Side-chain recognition of a bacterial transposase by a minibinder

Target, a bacterial IS204/IS1001/IS1096/IS1165 transposase DDE domain-containing protein: MRQLNNSRYFHDFSLNLHLDFTWVYNEVIDKIRRREWRQVEEEDKPFIKGQRFNLFMNVENLTPKREISLHELLSMNEDLNQAYILKDMLRQLWTYTYKACSSRFLDKWIELAKDTDIDELKRFENGLNRAREGLLSYCQHRITSAKIEALNGVIK

Starting minibinder, 65 residues: MSLKEKYQELLNEYSKPDAEVRKLSKKGRKKMRKLAKEDKKALKKKDKKAAKKANKEAIELLDEV

Folding the sequences together gives this model.
């Protein structure tokens, strides 16, 4: 088995983490939604399945009808509600340009996520902690991120 | 306290980009930019020890204010 070097780990996180939070949606939100889908009555399954778009999008991009539907979903599933709040909150991470600031924010975010005691978040936190150095380095050096954008172009 | 309330408190404290850096003196902000450059140089050289030192100093600078 061939060993992966440390630069691949850092590089892979940067390439897989877009500013649109696809990673947290796939690893947390969508998994909780599918868990709820399995648990509800057949007549309610289309409602849960229909929420994929609403849960993926940033709330400001939802129509009023979609936003009302999303709030209905979140009112009936507390795990999903808490995970959605944390997903929305994590958007703040990309606004920082100093690693010291983003690091302190991320510590607080992880603390809140641990307090939820949600399994999908616990597993995500483990992945986040492994990727921490790459994530924080991306935050601080974004202005000089031409190297990362070039790498994204090569991979595609 | 609900998660929404905890989120709002945290958002108020950390909501503006690099708010803690803006609270530093002019001299402190200059040092913060110097430490960021040292971190970038250390990462380019793959010098993990130098990067850790720069980042520890940056965090300590924020704690002093």
């Amino acid at each position: 088995m061939r060993q992966l070097n440390n630069s691949r780990y850092f590089h892979d996180f940067s390439l897989n983490l877009h500013l649109d939070f696809t990673w947290v949606y796939n690893e947390v939100i969508d998994k909780i939604r599918r868990r709820e889908w399995r648990q509800v009555e057949e007549e309610d399954k289309p409602f849960i399945k229909g929420q994929r778009f609403n849960l993926f999008m940033n709330v400001e991009n939802l129509t009023p009808k979609r936003e009302i539907s999303l709030h209905e979903l979140l009112s009936m599933n507390e795990d999903l509600n808490q995970a959605y709040i944390l997903k929305d909150m994590l958007r703040q991470l990309w606004t920082y340009t100093y690693k010291a600031c983003s690091s302190r924010f991320l510590d607080k975010w992880i603390e809140l996520a641990k307090d939820t005691d949600i399994d999908e978040l616990k597993r995500f936190e483990n992945g986040l902690n492994r990727a921490r150095e790459g994530l924080l380095s991306y935050c601080q050096h974004r202005i000089t991120s031409a190297k990362i954008e070039a790498l994204n172009g090569v991979i595609k | 306290m609900s998660l929404k309330e905890k989120y709002q408190e945290l958002l108020n404290e950390y909501s503006k980009p690099d708010a803690e850096v803006r609270k530093l003196s002019k001299k402190g902000r200059k040092k913060m930019r110097k430490l960021a450059k040292e971190d970038k140089k250390a990462l380019k050289k793959k010098d993990k020890k130098a990067a850790k030192k720069a980042n520890k100093e940056a965090i300590e600078l924020l704690d002093e204010v």

The site comprises several target helices and the Tyr96–Tyr98 loop. The binder's first helix lies along target Ile85, Leu86, Met89 and Leu112, and the segment after it meets the target loop. Its third and fourth helices face target Lys99, Ala100, Arg104, Gln140 and His141. Below, residues numbered above 65 are the target's, and the rest are the binder's unless marked.

All structures and binding outcomes here are computed predictions, based on a model's scoring of the interface rather than on measurement. Each trial alters the baseline, the best design so far.

1. L10E+L11Q+D18M replaces two leucines, which touch target Met89, Lys108 and Gln92, and an aspartate hydrogen-bonded to the backbone of target Thr97 and Tyr98. The combination is expected to reduce affinity greatly, and the starting design remains the baseline. No reliable binding pose emerges. Polar groups in place of leucine and the removal of the carboxylate are both plausible causes.

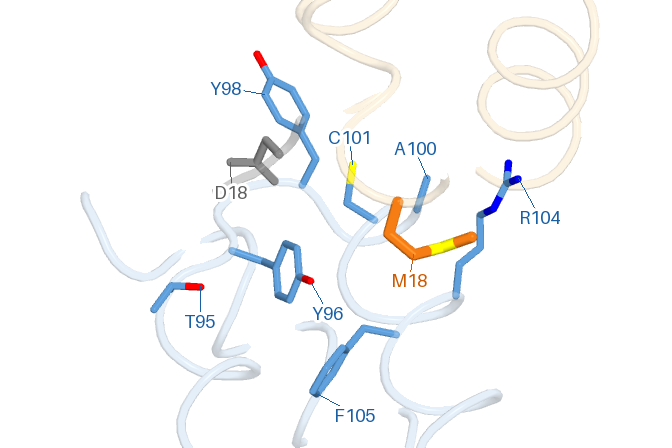
D18M overlaid on the earlier pose, with the old side chain gray, the new one orange, and target residues including Tyr96, Tyr98 and Cys101 blue. In every panel, a dashed line is a polar contact in that particular model; a bond that most other predictions lack is treated as absent in the text.

2. In N12D+Y14F+K40E, Asn12 has no steady partner, Tyr14 grazes target Tyr96, Arg104 and Phe105, and Lys40 rests on His141. The variant is inferior by the score and is dropped. Its placement is uncertain, so contacts cannot explain the loss, although the shift toward negative charge may contribute.

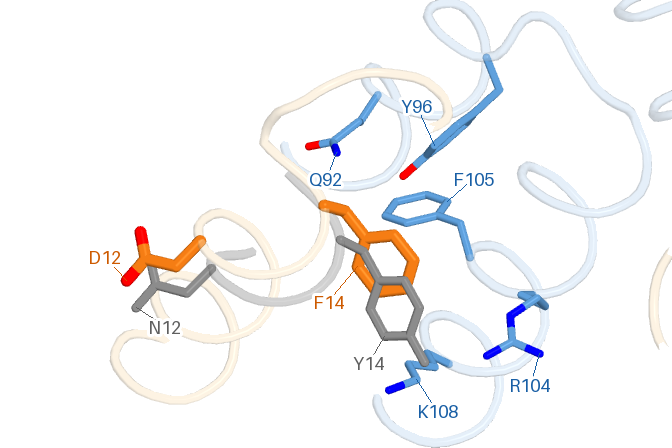
Y14F and N12D with target Gln92, Tyr96, Arg104, Phe105 and Lys108.

3. L10F+D63K enlarges a leucine lying against target Met89 and Lys108, and reverses a charge paired with Arg104. The pair is expected to enhance affinity, and both changes enter the baseline. Phe10 contacts Met89, Phe105 and Leu112, while Lys63 finds no lasting partner. Broader nonpolar packing may outweigh the lost salt bridge, but the two effects are not separated.

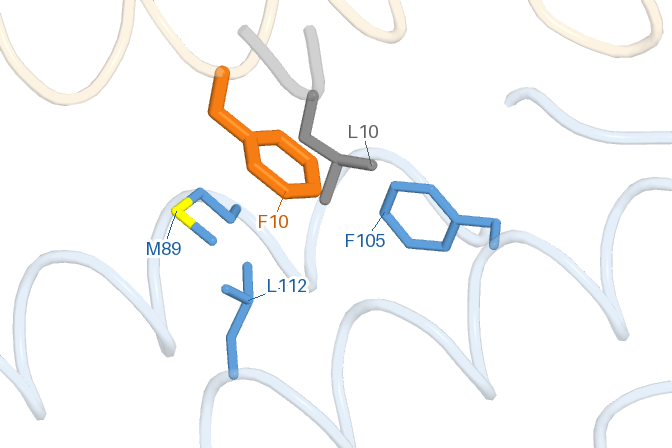
L10F with target Met89, Phe105 and Leu112, the old binder overlaid on the new pose.

4. Y14F+A36T+K40Y alters Tyr14, now against target Phe105 and Lys108, Ala36 against Tyr98, and Lys40 against His141. Superior by the score, this becomes the baseline. The binder shifts: Phe14 adds contact with Arg104 and a backbone hydrogen bond to Gln92, Tyr40 hydrogen-bonds to His141, and Thr36 only skims the surface. Tyr7 also gains a hydrogen bond to Gln82. Since Y14F was part of the loss in trial 2, the accompanying changes probably matter.

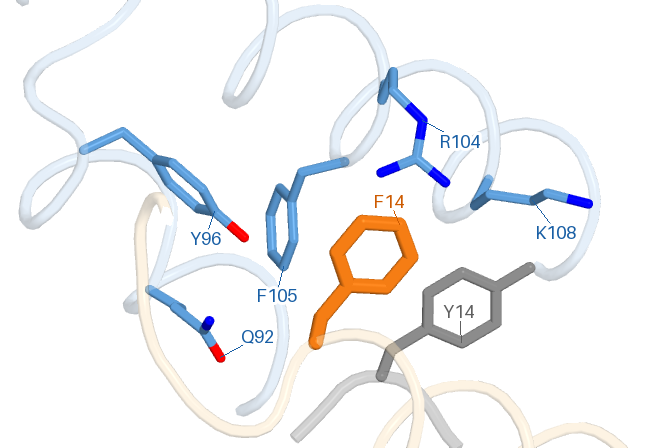
Y14F with target Gln92, Arg104, Phe105 and Lys108, the old binder overlaid on the new pose.

5. P17T+D18Y+L43F changes the proline on target Thr95 and Tyr96, the aspartate bonded to the target loop, and a leucine marginally near Lys99, Glu133 and Ser137. Predicted affinity falls sharply, and the baseline stands. The model finds no dependable pose. Losing proline's rigidity and aspartate's compact hydrogen-bond acceptor may disrupt the fit between the two loops.

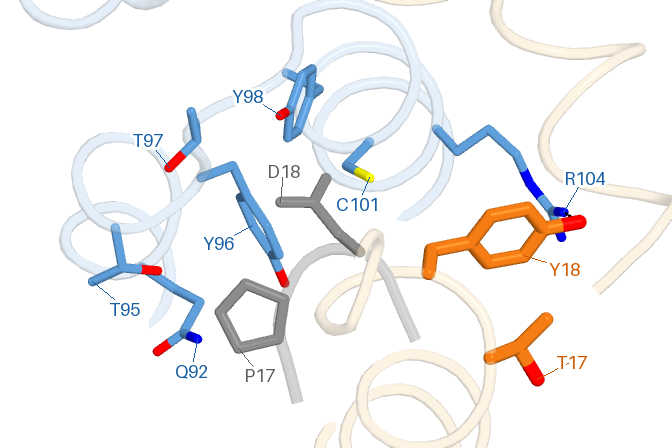
D18Y and P17T with target residues including Thr95, Tyr96, Thr97 and Tyr98.

6. L11M+D18G+A58M involves Leu11 on target Met89, Asp18 at the target loop, and Ala58, which brushes Ala100. The result is far inferior by the score and is discarded. Again the pose is unresolved. Glycine adds no bulk, so if position 18 is responsible, the missing aspartate interactions or added flexibility are likelier causes than crowding.

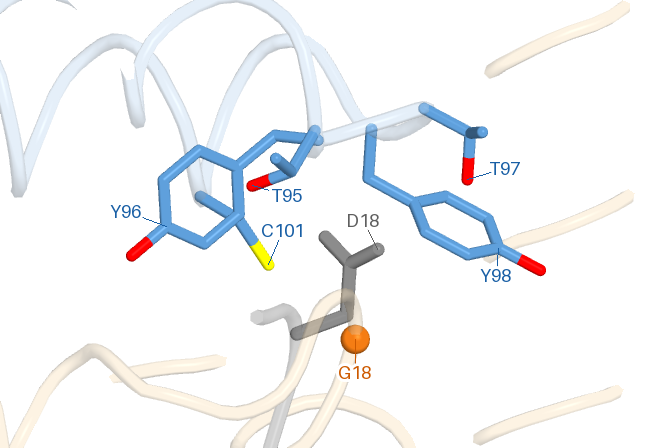
D18G with target Thr95, Tyr96, Thr97, Tyr98 and Cys101.

7. L11W+R33Y+K44L replaces the leucine on target Met89 and two basic residues in faint contact with target Tyr98 and target Asn6, respectively. The set is expected to reduce affinity and is not kept. Trp11 still touches Met89, Tyr33 remains peripheral, and Leu44 has no steady contact. These small differences do not explain the decline.

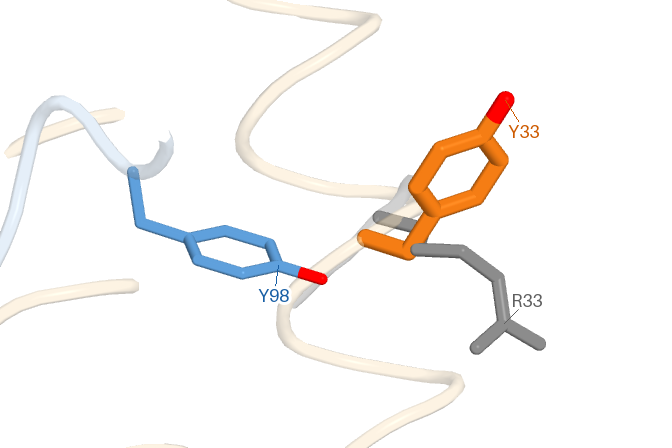
R33Y beside target Tyr98.

8. L3F+F10L+L62V acts on Leu3, now against target Asp115 and Thr116; Phe10, among Met89, Phe105, Lys108, Trp109 and Leu112; and Leu62, on Ala100, Cys101 and Arg104. Together the changes are expected to enhance affinity, and all are carried forward. Phe3 spans Gln82, Ile85, Leu86, Leu112 and Thr116, while Leu10 and Val62 cover less than their predecessors. Asp39 gains hydrogen bonds to Gln140 and His141, and Tyr7 loses its bond to Gln82. The helix may sit better with the ring at position 3 than at 10, though no change is isolated.

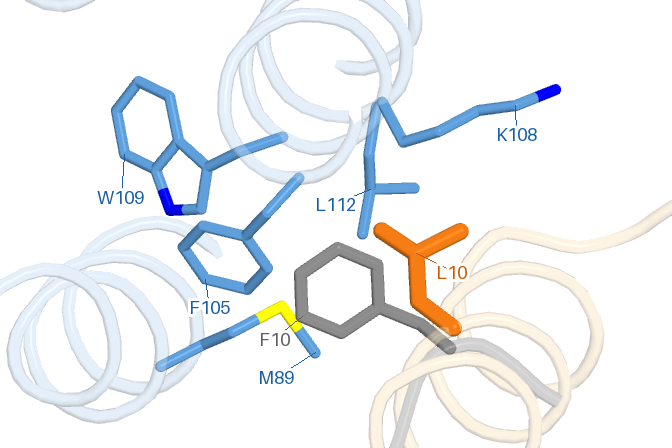
F10L with target Met89, Phe105, Lys108, Trp109 and Leu112.

9. F3Y+M32F+Y40F adds a hydroxyl to the ring on target Ile85 and Leu86, replaces the methionine on Tyr98, and removes a hydroxyl from the ring on His141. By the score it is far inferior, leaving the baseline in place. Tyr3 hydrogen-bonds to Asn81 but keeps only Gln82 of its former partners. Phe32 touches Tyr98 and Ala100, and Phe40 leaves His141. The new polar bond probably cannot repay the packing lost at both ends of the site.

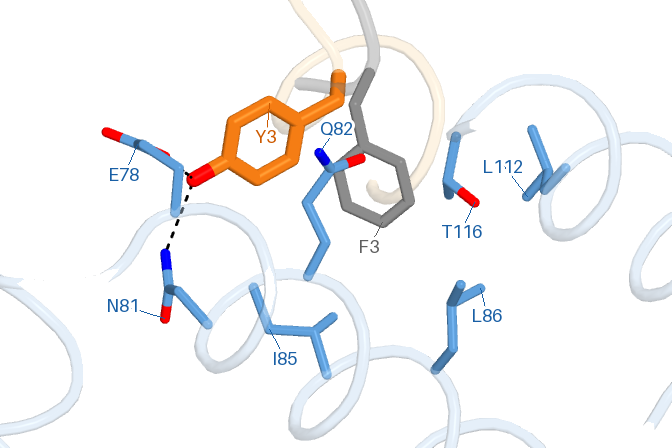
F3Y with target residues including Asn81, Gln82, Ile85, Leu86 and Leu112.

10. F3Y+Y7I+T36S alters the same phenylalanine, along with Tyr7 on target Ile85 and Met89 and Thr36 on Gln140. A large reduction in affinity is expected, so none is retained. The binder cannot be placed with confidence. The recurrence of F3Y suggests that a hydroxyl suits the nonpolar patch poorly, although the smaller side chains at 7 and 36 could also cost packing.

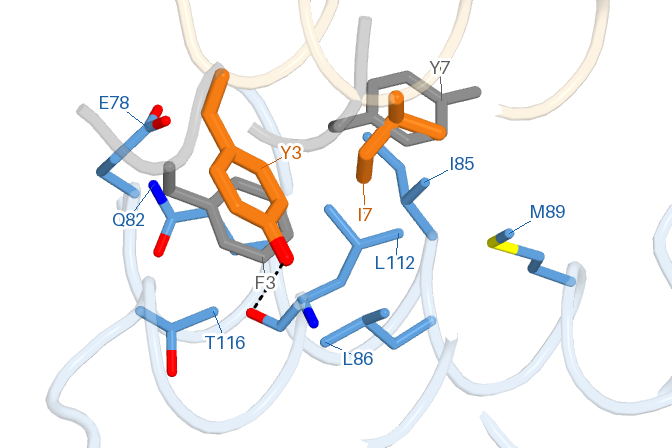
F3Y and Y7I with target residues including Ile85, Leu86, Met89 and Leu112.

11. E13Q+F14L+D39E affects Glu13, salt-bridged to target Arg104; Phe14, against Arg104, Phe105 and Lys108; and Asp39, which links Lys99, Gln140 and His141. The variant scores far below the baseline and is set aside. Gln13 loses the salt bridge, and Leu14 retains only Phe105. Glu39 still pairs with Lys99 and Gln140, but loses His141 and approaches the negatively charged Glu133. Repulsion from the longer acid may compound the other losses.

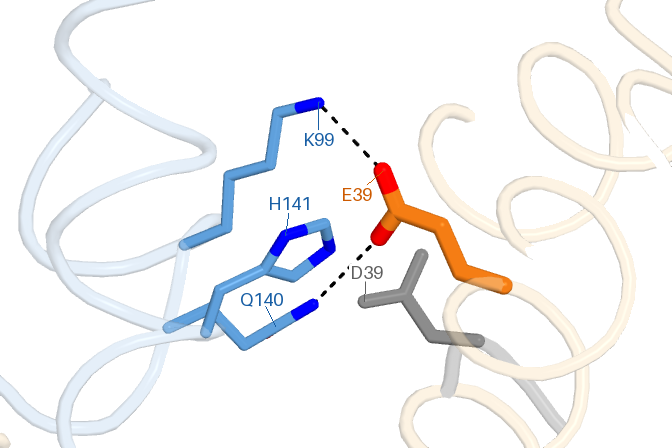
D39E with target Lys99, Gln140 and His141.

12. K6V+D18I+T36I puts branched nonpolar side chains in place of the lysine paired with target Asp115, the aspartate at the target loop, and the threonine on Gln140. This is expected to reduce affinity substantially, and the baseline holds. No trustworthy pose is obtained. Valine cannot form the salt bridge, nor can an isoleucine side chain accept hydrogen bonds, and either deficit could contribute.

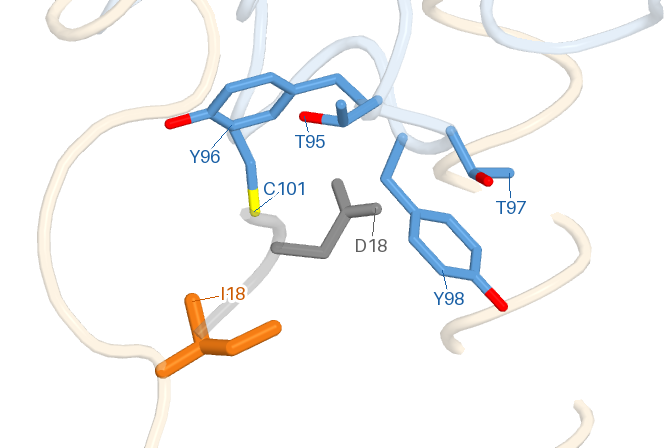
D18I overlaid on the earlier pose, with target Thr95 through Tyr98 and Cys101.

13. L10H+P17L+T36Q exchanges Leu10, against target Met89, Lys108 and Leu112; Pro17, on Thr95 and Tyr96; and Thr36, on Gln140. The design is markedly inferior by the score and goes no further. With its position on the target undefined, any explanation is tentative: polar histidine may fit the leucine's surroundings badly, and the binder loop may loosen without proline.

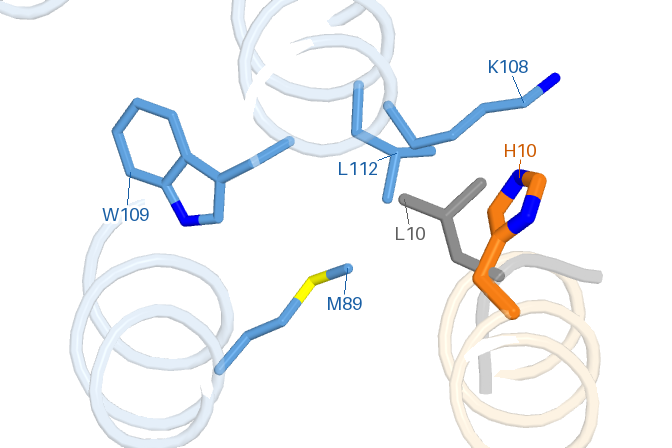
L10H with target Met89, Lys108, Trp109 and Leu112.

14. F3L+L11W restores leucine where Phe3 covers the patch around target Leu86, and enlarges the leucine on Met89. Expected affinity drops steeply, and neither change is adopted. Leu3 reaches only Gln82 and Ile85, giving up Leu86, Leu112 and Thr116, while Trp11 gains no new partner. Reduced coverage at position 3 is a likely factor, but L11W also accompanied the loss in trial 7.

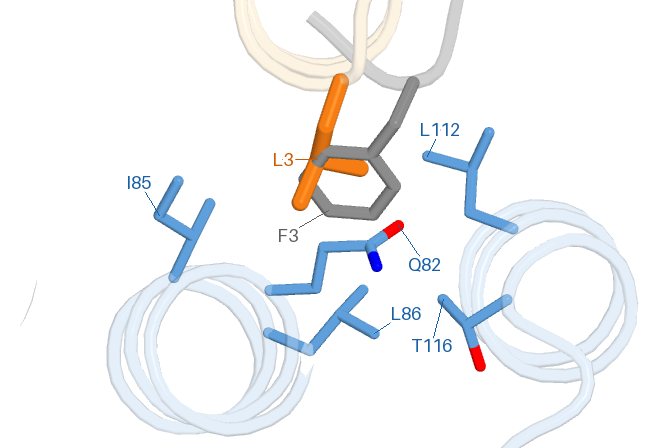
F3L with target Gln82, Ile85, Leu86, Leu112 and Thr116.

15. Y7W+V21M+I59M substitutes Tyr7 on target Ile85 and Met89, Val21 on Tyr98, and Ile59 on Ala100. Predicted affinity is essentially unchanged, and the baseline is retained. Each new side chain keeps the partners of the old one. These positions appear to tolerate a different shape when aromatic or nonpolar character is preserved.

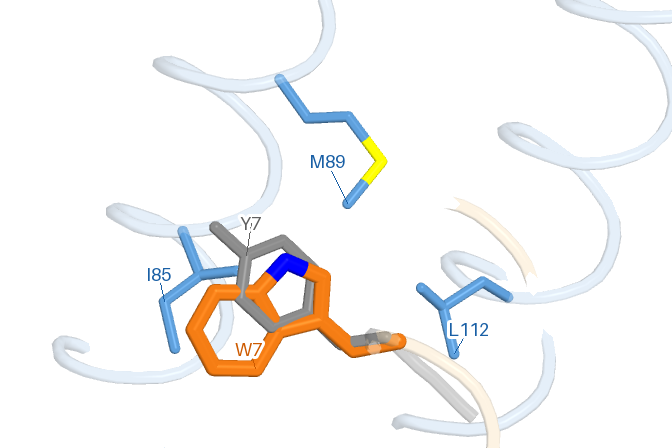
Y7W with target Ile85, Met89 and Leu112.

16. D18Y+D39H removes two carboxylates, one bonded to the backbone of target Thr97 and Tyr98, the other to Lys99, Gln140 and His141. The pair is far inferior by the score and is rejected. No well-defined complex results. Presumably the bulkier, largely neutral rings cannot reproduce the aspartates' polar interactions, though the share of each change is unknown.

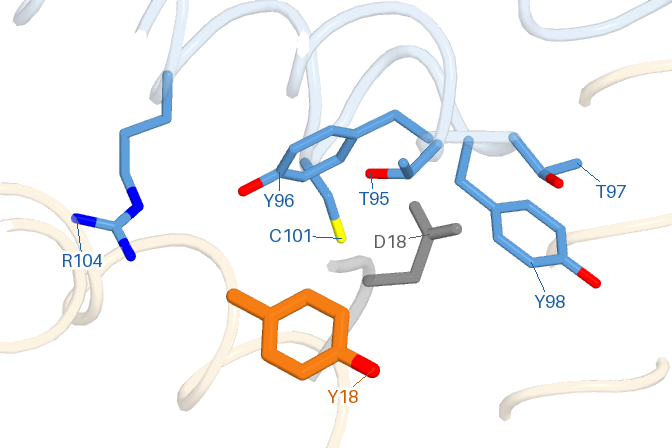
D18Y overlaid on the earlier pose, with target Thr95 through Tyr98, Cys101 and Arg104.

17. F3I+L10V shortens two side chains that share target Leu112 and between them cover Ile85, Leu86 and Met89. The changes are expected to reduce affinity greatly and are not carried forward. Ile3 retains Gln82, Ile85 and Leu86, and Val10 touches Met89, Phase105 and Lys108, but neither reaches Leu112. Shorter reach, perhaps with valine's weaker preference for helices, may account for the loss.

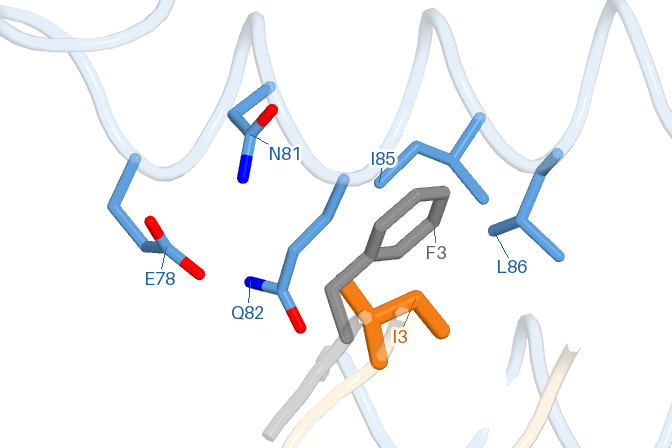
F3I with target residues including Gln82, Ile85 and Leu86, the old binder overlaid on the new pose.

18. F14W+D18K enlarges the ring against target Arg104, Phe105 and Lys108 and reverses the charge facing the target loop. The variant is far inferior by the score, and the baseline stays. Its pose is unreliable. A lysine side chain cannot accept hydrogen bonds from backbone amides, a plausible cause, although tryptophan may also crowd its neighbours.

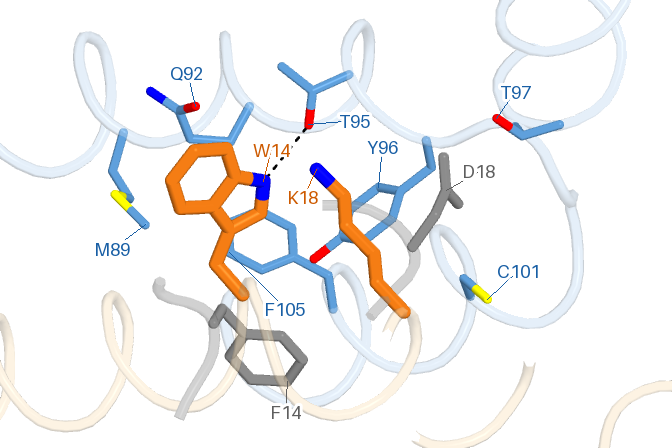
F14W and D18K with target residues including Gln92, Tyr96, Thr97 and Phe105.

The best design overall comes from trial 8 and differs from the start by L3F+Y14F+A36T+K40Y+L62V+D63K. It is far superior to the starting design by the score, and its interface is predicted with confidence.

Final sequence: MSFKEKYQELLNEFSKPDAEVRKLSKKGRKKMRKLTKEDYKALKKKDKKAAKKANKEAIELVKEV

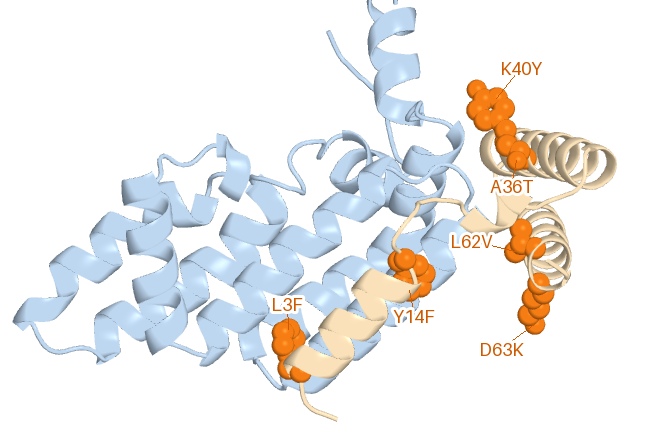
The whole final complex, with the target pale blue, the binder pale orange, and side chains that differ from the start as orange spheres.

For this target, the predictions favor a helix with a largely nonpolar face over Ile85, Leu86, Met89 and Leu112. Binder Phe3 and Leu10 make the preferred pairing, with Leu11 alongside, tyrosine or tryptophan at position 7, and Lys6 pairing with target Asp115. Just beyond, Phe14 lies against target Phe105, while Glu13 and Glu20 complement target Arg104.

They also favor two short acidic side chains: Asp18 at the backbone of target Thr97 and Tyr98, and Asp39 among target Lys99, Gln140 and His141. Pro17 and Tyr40 supply packing beside them. Every variant lacking Asp18 scores far lower and has no reliable pose, the most consistent pattern here. Positions 21 and 59 appear to accept methionine, and the salt bridge from position 63 seems dispensable.

The predictions disfavor replacing either aspartate or Pro17, placing tyrosine or a smaller aliphatic residue at position 3, and introducing polarity at position 10. Because every trial combines changes, these preferences are inferences from combinations rather than isolated effects.